# Substitutions in a minibinder against an MGMT family protein

The target is an MGMT family protein from Actinomycetes.

Target sequence: MDDLTEQVLGIVASIPAGRVMTYGGLAREVDTGARTVGRILHGGGHDIPWWRVVNADGRPYSGAADRARIKFLNESTPLLSDDPDVRVDLAQARWAPAETTASTEPVQPQQDH

Starting binder sequence: SDAEYYRRMPLRELLDMIEEMLEEAAILEFSESLEEILSYFSRLREALLEAARRAGPEERRRWRRLLRRFPREREKLLREFAERERRRRQ

Folding the sequences together gives this model.
């Protein structure tokens, strides 16, 4: 397994339940293109939370939308639609790895941790 | 509906989404469904039309740039799909 694949899968595995990334956002995190990310996520049987990667308009991969809907409901992912067309509310659910490090409280006004 | 969703977005965010969808269109290379490709670009077209209704002087240049990319990406993905269908027959 090459290094880029490991990076992509590692980031996806780190997405918290109830949160999502877009394919474009994931591609930018690893400095690659959306085509490569799609190949990695859809080209192999990886045991990762694949449903947590959606299109920029909040829709999951269309080939597995019904399965993704179940996952979103189980994880309380914010949704804009709960009728036949599932769409994630990206304004509430969008996540990036920087959030885990950028959630510092203003406990120390000085920059040293 | 998509139209209602786009109308409720701030214009800057709508343009950001359009641009990101254009960048992500390459993922459609893995689609086995012509309908999926057409639906994707139909949604993107609707977003571009909504942005056109709201774009003022500040947004017009960006909007035109995105508008020009739309048919290029659509044609590319449809051509790639047709090529995959020909190869699948082997």
């Amino acid at each position: 397994m090459d290094d880029l694949t490991e990076q992509v899968l590692g980031i996806v595995a780190s997405i918290p339940a109830g949160r999502v990334m877009t394919y474009g956002g994931l591609a930018r995190e690893v400095d690659t293109g959306a085509r490569t990310v799609g190949r990695i996520l859809h080209g192999g049987g990886h045991d990762i939370p694949w449903w947590r990667v959606v299109n920029a308009d909040g829709r999951p991969y269309s080939g597995a939308a019904d399965r993704a809907r179940i996952k979103f409901l189980n994880e309380s992912t914010p949704l804009l639609s709960d009728d036949p067309d599932v769409r994630v509310d990206l304004a509430q659910a969008r996540w990036a790895p920087a959030e885990t490090t950028a959630s510092t409280e203003p406990v120390q006004p000085q920059q040293d941790h | 509906s998509d139209a209602e969703y786009y109308r409720r977005m701030p214009l800057r965010e709508l343009l950001d989404m359009i641009e990101e969808m254009l960048e992500e269109a390459a993922i459609l290379e893995f689609s086995e469904s012509l309908e999926e490709i057409l639906s994707y670009f139909s949604r993107l077209r609707e977003a571009l039309l909504e942005a056109a209704r709201r774009a003022g002087p500040e947004e017009r240049r960006r909007w035109r740039r995105l508008l020009r990319r739309f048919p290029r990406e659509r044609e590319k993905l449809l051509r790639e799909f047709a090529e995959r269908e020909r190869r699948r027959r082997q």

All structures and binding effects here are computed estimates that await experimental confirmation.

## Helix 2 and the contacts that flank it

Step 1 changes the starting binder, the initial template, by Y to L at position 5, M to R at position 21 and R to Q at position 43. Y5 rests on target L80 and R87, M21 lies against target D57, and R43 forms a salt bridge with D57 beside target R59. The predicted consequence for complex formation is a large loss. R21 pairs with D57 but approaches the like-charged R59, Q43 hydrogen-bonds to R59, and L5 only grazes R87. Reduced packing and a relocated charge may both contribute.

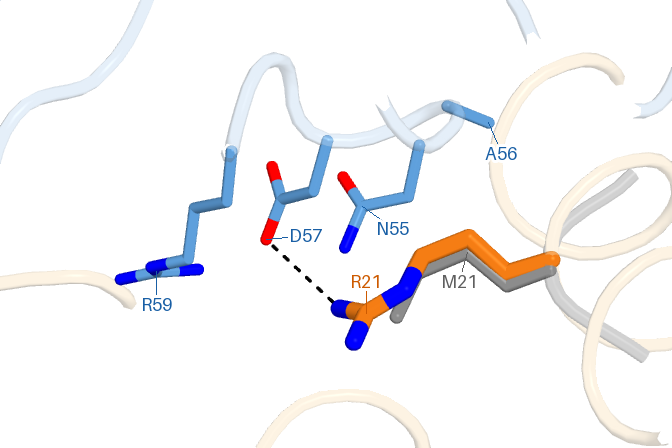
M to R at position 21 near target A56, D57 and R59, with the old side chain gray, the new one orange and target residues blue. Only one of the repeated predictions is pictured each time, with dashes for its possible hydrogen bonds; the text goes by what most predictions agree on, which may be fewer bonds.

Step 2 makes F to I at position 30 and Y to S at position 40. F30 covers target G38 and R39, while Y40 brushes target N55. According to the model, the pair likely diminishes binding. I30 keeps both partners and S40 has no stable contact, so the cost may lie in losing aromatic surface at either site.

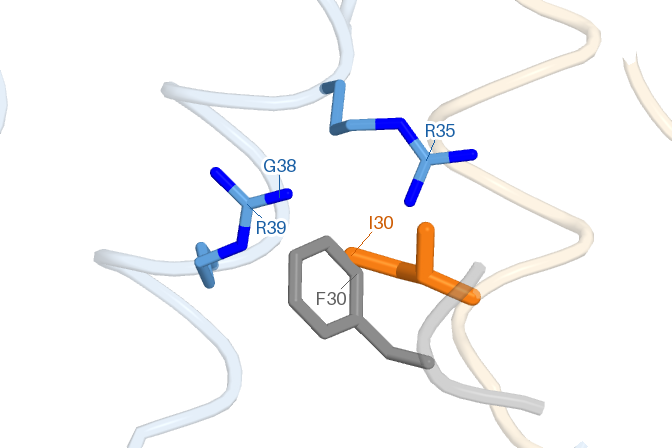
F to I at position 30, with target R35, G38 and R39.

Step 3 makes M to K at position 21 and E to Y at position 24. M21 touches target D57, and E24 hydrogen-bonds to the backbone of target Y23, G24 and A56. In the prediction, this mutant looks like a major setback. No reliable bound arrangement emerges, plausibly because tyrosine cannot replace a carboxylate held by backbone groups, although the lysine may share responsibility.

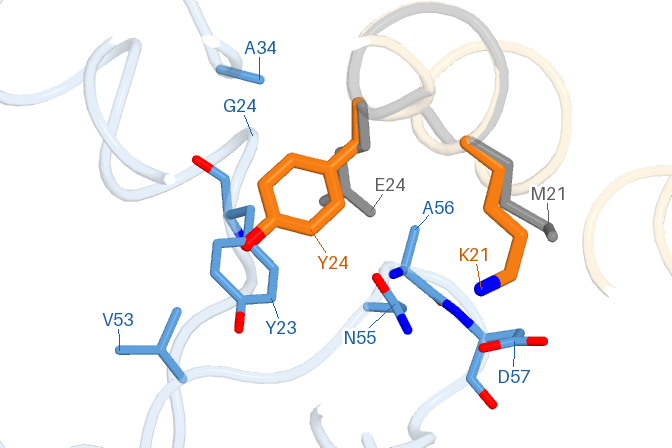
E to Y at position 24 and M to K at position 21, overlaid on the template's pose, with target Y23, G24, A56 and D57.

Step 4 makes E to V at position 20 and E to Q at position 80. E20 hydrogen-bonds to target T22 and the G25 backbone and forms salt bridges with target R28 and R94; E80 pairs with target R35. Modeling suggests that the binder loses affinity. V20 retains only target A56 and Q80 disengages, which points to the missing polar contacts as the cause.

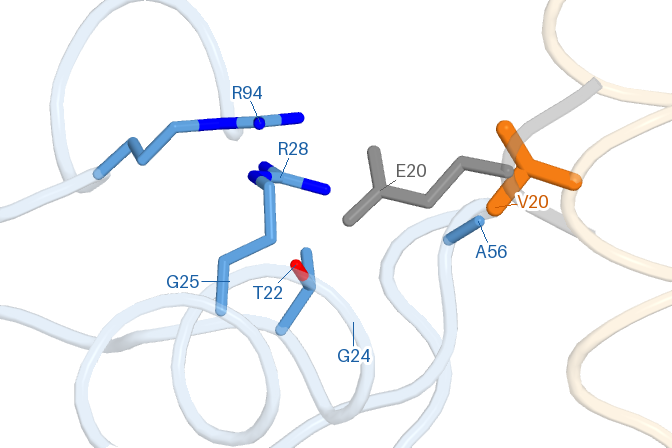
E to V at position 20, with target T22, G25, R28, A56 and R94.

Step 5 combines E to K at position 20, E to G at position 24 and E to Q at position 36. The first two glutamates grip the target around T22 to G25, and E36 hydrogen-bonds to target S62. The complex shows severely impaired predicted binding, and the binder cannot be placed with confidence. Removing both helix 2 carboxylates is a likely reason.

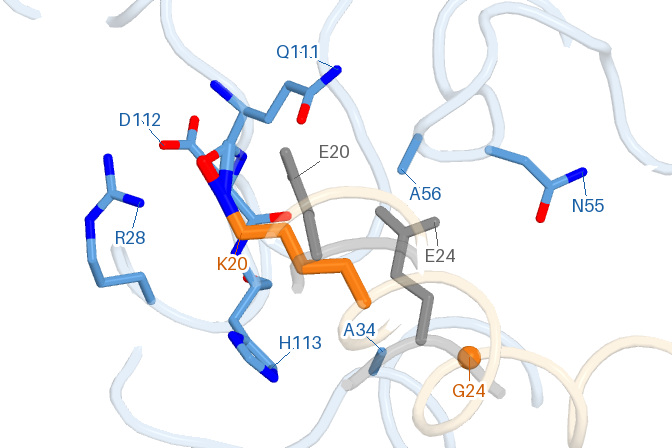
E to K at position 20 and E to G at position 24, with target R28, A34, N55 and A56.

Step 6 makes M to W at position 17, where methionine lies on target A56 and D57, and E to Q at position 80, a partner of target R35. The computed result is a much worse binder. W17 adds a hydrogen bond to the A56 backbone, but Q80 makes no lasting contact and binder E20 loses its bond to target G25. The bulky indole may disturb the neighboring network, though its effect is not isolated.

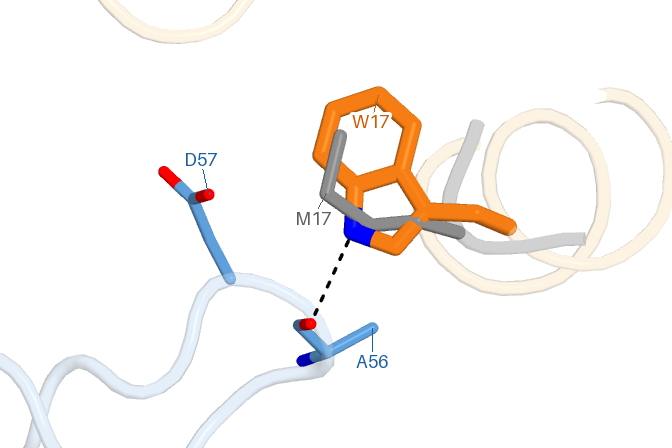
M to W at position 17, with target A56 and D57.

Step 7 makes E to R at position 20, E to D at position 23 and E to L at position 29. Between them, these glutamates pair with target R28, R94 and R35. A large loss in complex formation is predicted. R20 faces the positive R28 and R94, while D23 and L29 scarcely reach the target. Repulsion appears to replace attraction on this basic surface.

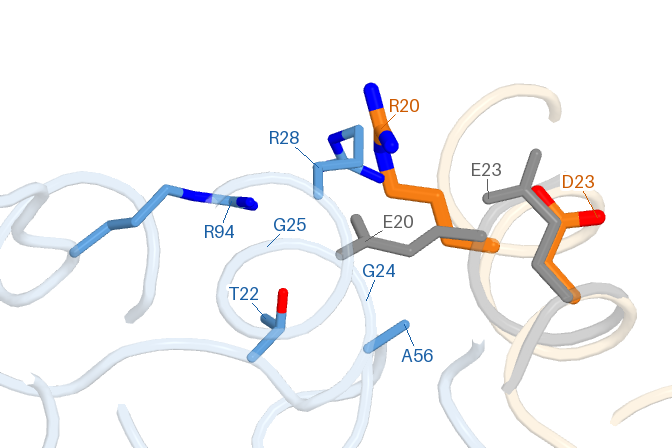
E to R at position 20 and E to D at position 23, with target T22, R28 and R94.

## The surface around target Y23 and G38

Step 8 is a single substitution, I to V at position 27, where isoleucine sits against target Y23 and A34. The model indicates that it likely enhances binding. V27 keeps both contacts and adds target G38, suggesting that the shorter branched side chain lets the helix seat more snugly. This variant becomes the template.

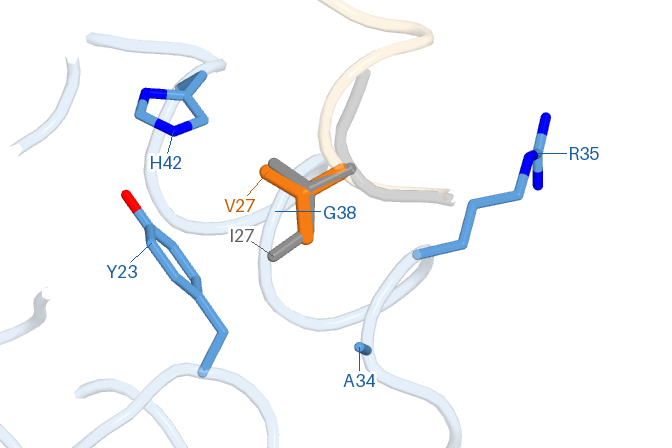
I to V at position 27, with target Y23, A34 and G38.

Step 9 makes M to R at position 17, E to I at position 20 and F to D at position 30. M17 touches target A56 and D57, E20 holds its polar network, and F30 covers target R35, G38 and R39. As modeled, the mutant looks far worse. It docks differently, with I20 at target Y61 and G63, D30 paired with target R94, and R17 unengaged. Too few of the original anchors probably remain.

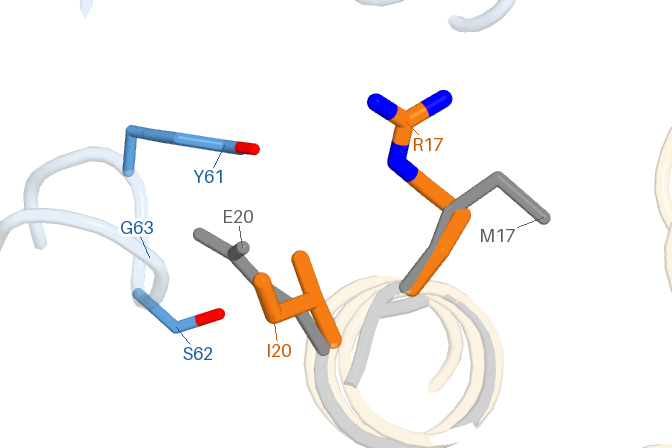
E to I at position 20 and M to R at position 17, with the template overlaid on the variant's pose near target Y61, S62 and G63.

Step 10 makes F to Y at position 30, over target R35, G38 and R39, and Y to W at position 40, now against target N55. Modeling suggests a steep fall in affinity. Y30 retains G38 and R39 but not R35, and W40 still meets N55. These modest contact changes do not explain the size of the loss.

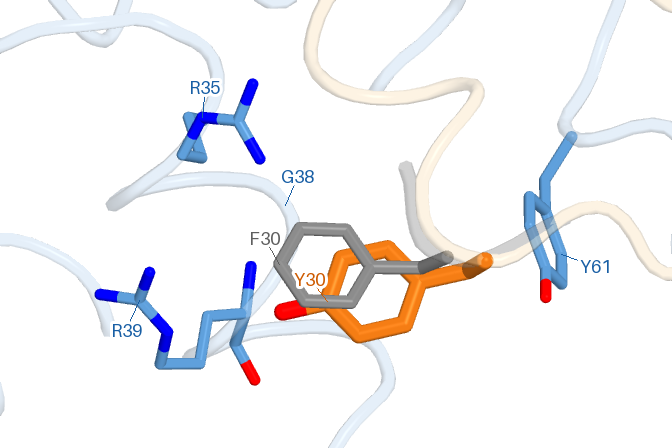
F to Y at position 30, with target R35, G38, R39 and Y61.

Step 11 makes V to Y at position 27, where valine meets target Y23, A34 and G38. The modeled complex shows greatly impaired binding. Y27 gains a hydrogen bond to target N55 but leaves G38, and binder E24 loses its packing against target G24. Together with step 8, this suggests a site with little room, favoring valine over both larger residues.

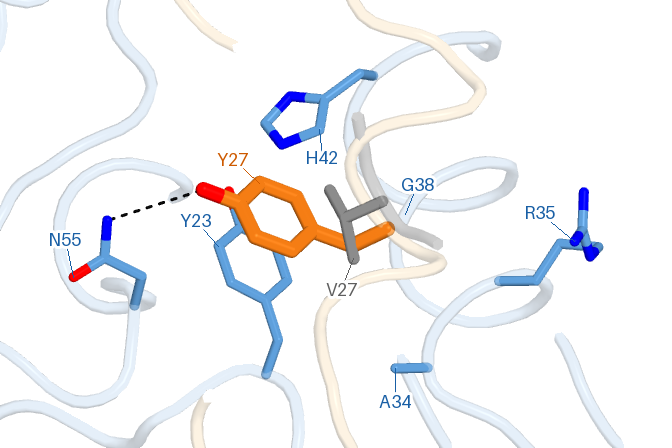
V to Y at position 27, with target Y23, A34, G38 and N55.

Step 12 makes E to L at position 24, replacing the carboxylate bonded to the target backbone at Y23, G24 and A56. The prediction is a worse binder. L24 touches target Y23 and A34, the binder shifts, and its E20 loses hydrogen bonds to target T22 and G25. E24 thus seems to set the helix's position in a way that nonpolar packing cannot.

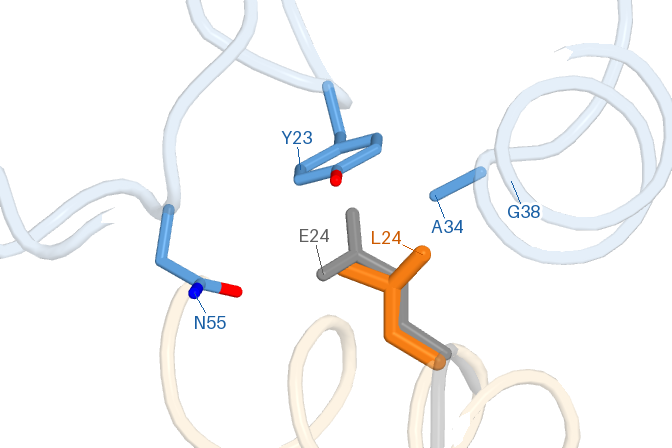
E to L at position 24, with the template overlaid on the variant's pose near target Y23, A34 and N55.

## The target's arginines and neighboring loops

Step 13 makes A to K at position 26, which touches target R35, and R to H at position 43, which pairs with target D57 alongside R59. The expected consequence for binding is a large loss. K26 still touches R35 and H43 still touches R59, but the D57 salt bridge disappears, as does that between binder E23 and target R28. Both the lost pairs and a positive charge beside R35 could matter.

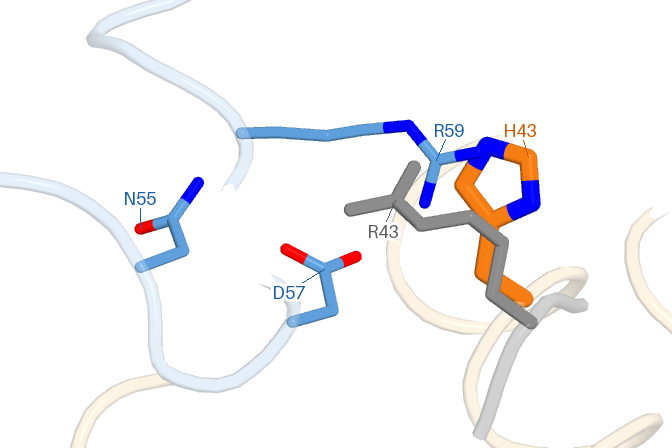
R to H at position 43, with target N55, D57 and R59.

Step 14 makes E to K at position 23, a salt-bridge partner of target R28. By the model's account, this likely weakens binding. K23 puts a positive charge near R28, and binder E20 loses its hydrogen bonds to target T22 and G25. Local repulsion apparently unsettles the adjacent anchor.

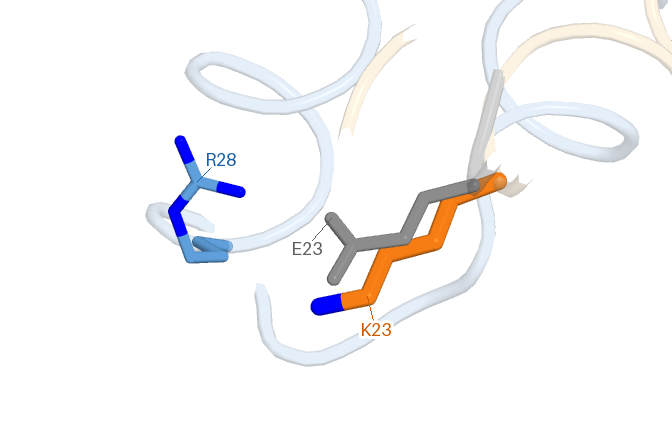
E to K at position 23, with target R28.

Step 15 makes A to P at position 26, against target R35, and R to E at position 68, which has no persistent target contact. In the prediction, the mutant looks like an improvement, and it becomes the template. P26 stays on R35, E68 remains unengaged, and binder V27 loses target G38, so the contacts do not account for the gain. Proline may constrain the backbone usefully, or a more negative binder may suit this arginine-rich site.

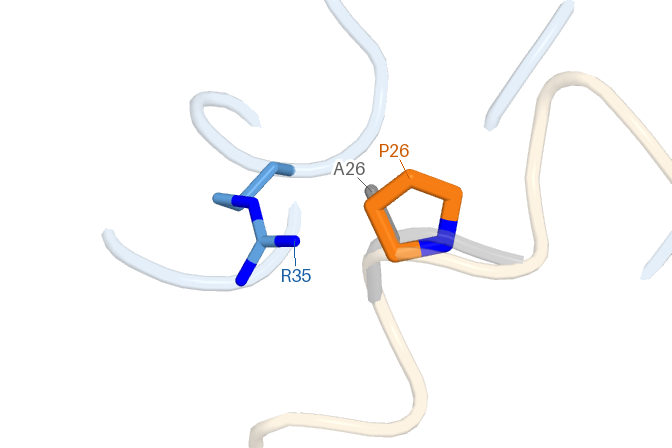
A to P at position 26, with target R35.

Step 16 makes K to Y at position 76, where lysine lies near the like-charged target R35. Modeling suggests that the binder retains about the same affinity, and the template stands. Y76 hydrogen-bonds to R35 and binder V27 regains target G38, but binder E80 loses its salt bridge to R35. These changes may cancel.

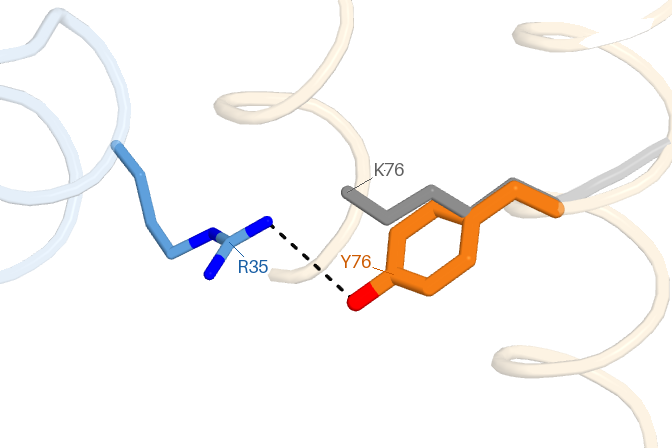
K to Y at position 76, with target R35.

Step 17 makes L to I at position 11, E to P at position 32 and E to D at position 36. Only E36 consistently touches the target, hydrogen-bonding to S62. The complex shows improved predicted binding, and all three substitutions enter the template. P32 now meets target G63, D36 preserves the S62 bond, and I11 makes no stable contact. A stiffer binder loop with added packing is a plausible reason, but no single substitution can be credited.

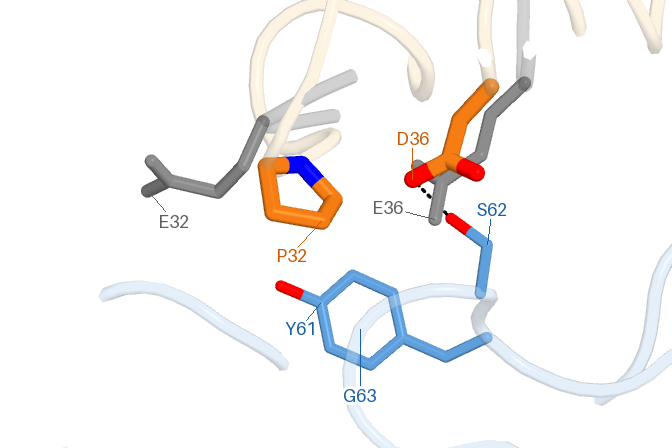
E to D at position 36 and E to P at position 32, with target Y61, S62 and G63.

Step 18 makes E to G at position 20, E to K at position 24 and E to S at position 80. E20 and E24 hold their networks around target T22 to G25, and E80 pairs with target R35. The computed outcome is a far worse binder, with no dependable pose. As in step 5, losing both central carboxylates probably leaves helix 2 unanchored.

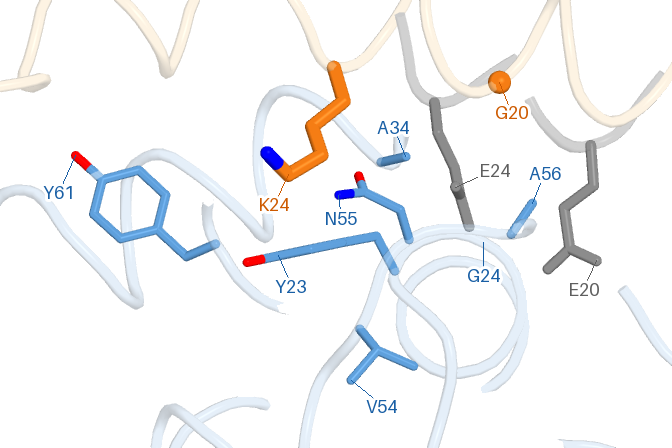
E to K at position 24 and E to G at position 20, with target Y23, G24, N55 and A56.

Step 19 makes only E to Y at position 20, where glutamate engages target T22, G25, R28 and R94. The predicted effect on complex formation is a large loss, and the binder's placement becomes uncertain. A bulky neutral ring presumably cannot supply the same combination of hydrogen bonds and charge pairing.

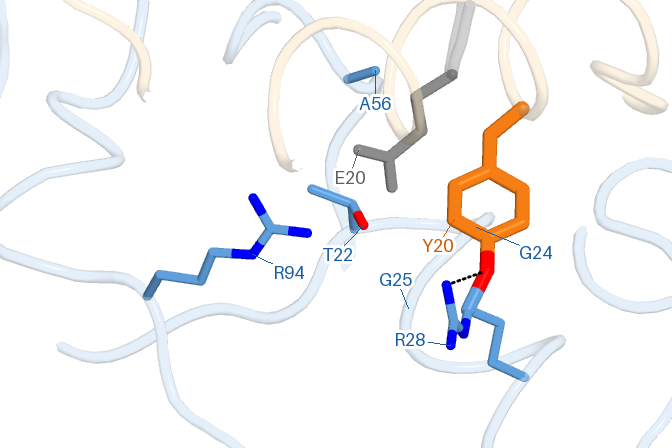
E to Y at position 20, with target T22, G25, R28 and R94.

## The interface as a whole

The best design is the template from step 17, which has a confidently modeled interface and is predicted to bind far better than the start. It carries L to I at position 11, A to P at position 26, I to V at position 27, E to P at position 32, E to D at position 36 and R to E at position 68.

Final binder sequence: SDAEYYRRMPIRELLDMIEEMLEEAPVLEFSPSLEDILSYFSRLREALLEAARRAGPEERRRWRRLLERFPREREKLLREFAERERRRRQ

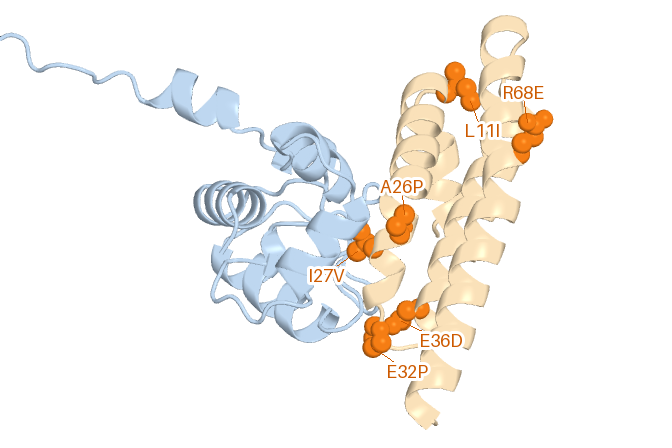
The final complex, with the target pale blue, the binder pale orange and side chains that differ from the start as orange spheres.

The predictions favor an acidic helix 2 facing the target's arginines. Binder E20 and E24 carry the interface: E20 joins target T22, G25, R28 and R94, while E24 bonds to the target backbone at Y23, G24 and A56. Binder E23 supports them at target R28, and binder E29 and E80 pair with target R35, although these last two are never tested alone.

Around this polar core, the predictions favor a compact valine at position 27 and retention of binder M17, M21, F30, Y40 and R43, for which the evidence comes from combined substitutions. Prolines at positions 26 and 32, aspartate at 36 and glutamate at 68 are likewise favored only as members of groups. The changes to avoid are removing the carboxylate at position 20 or 24, introducing positive charge beside target R28 or R94, and placing a large ring at position 27 or possibly 17, even when it adds a hydrogen bond.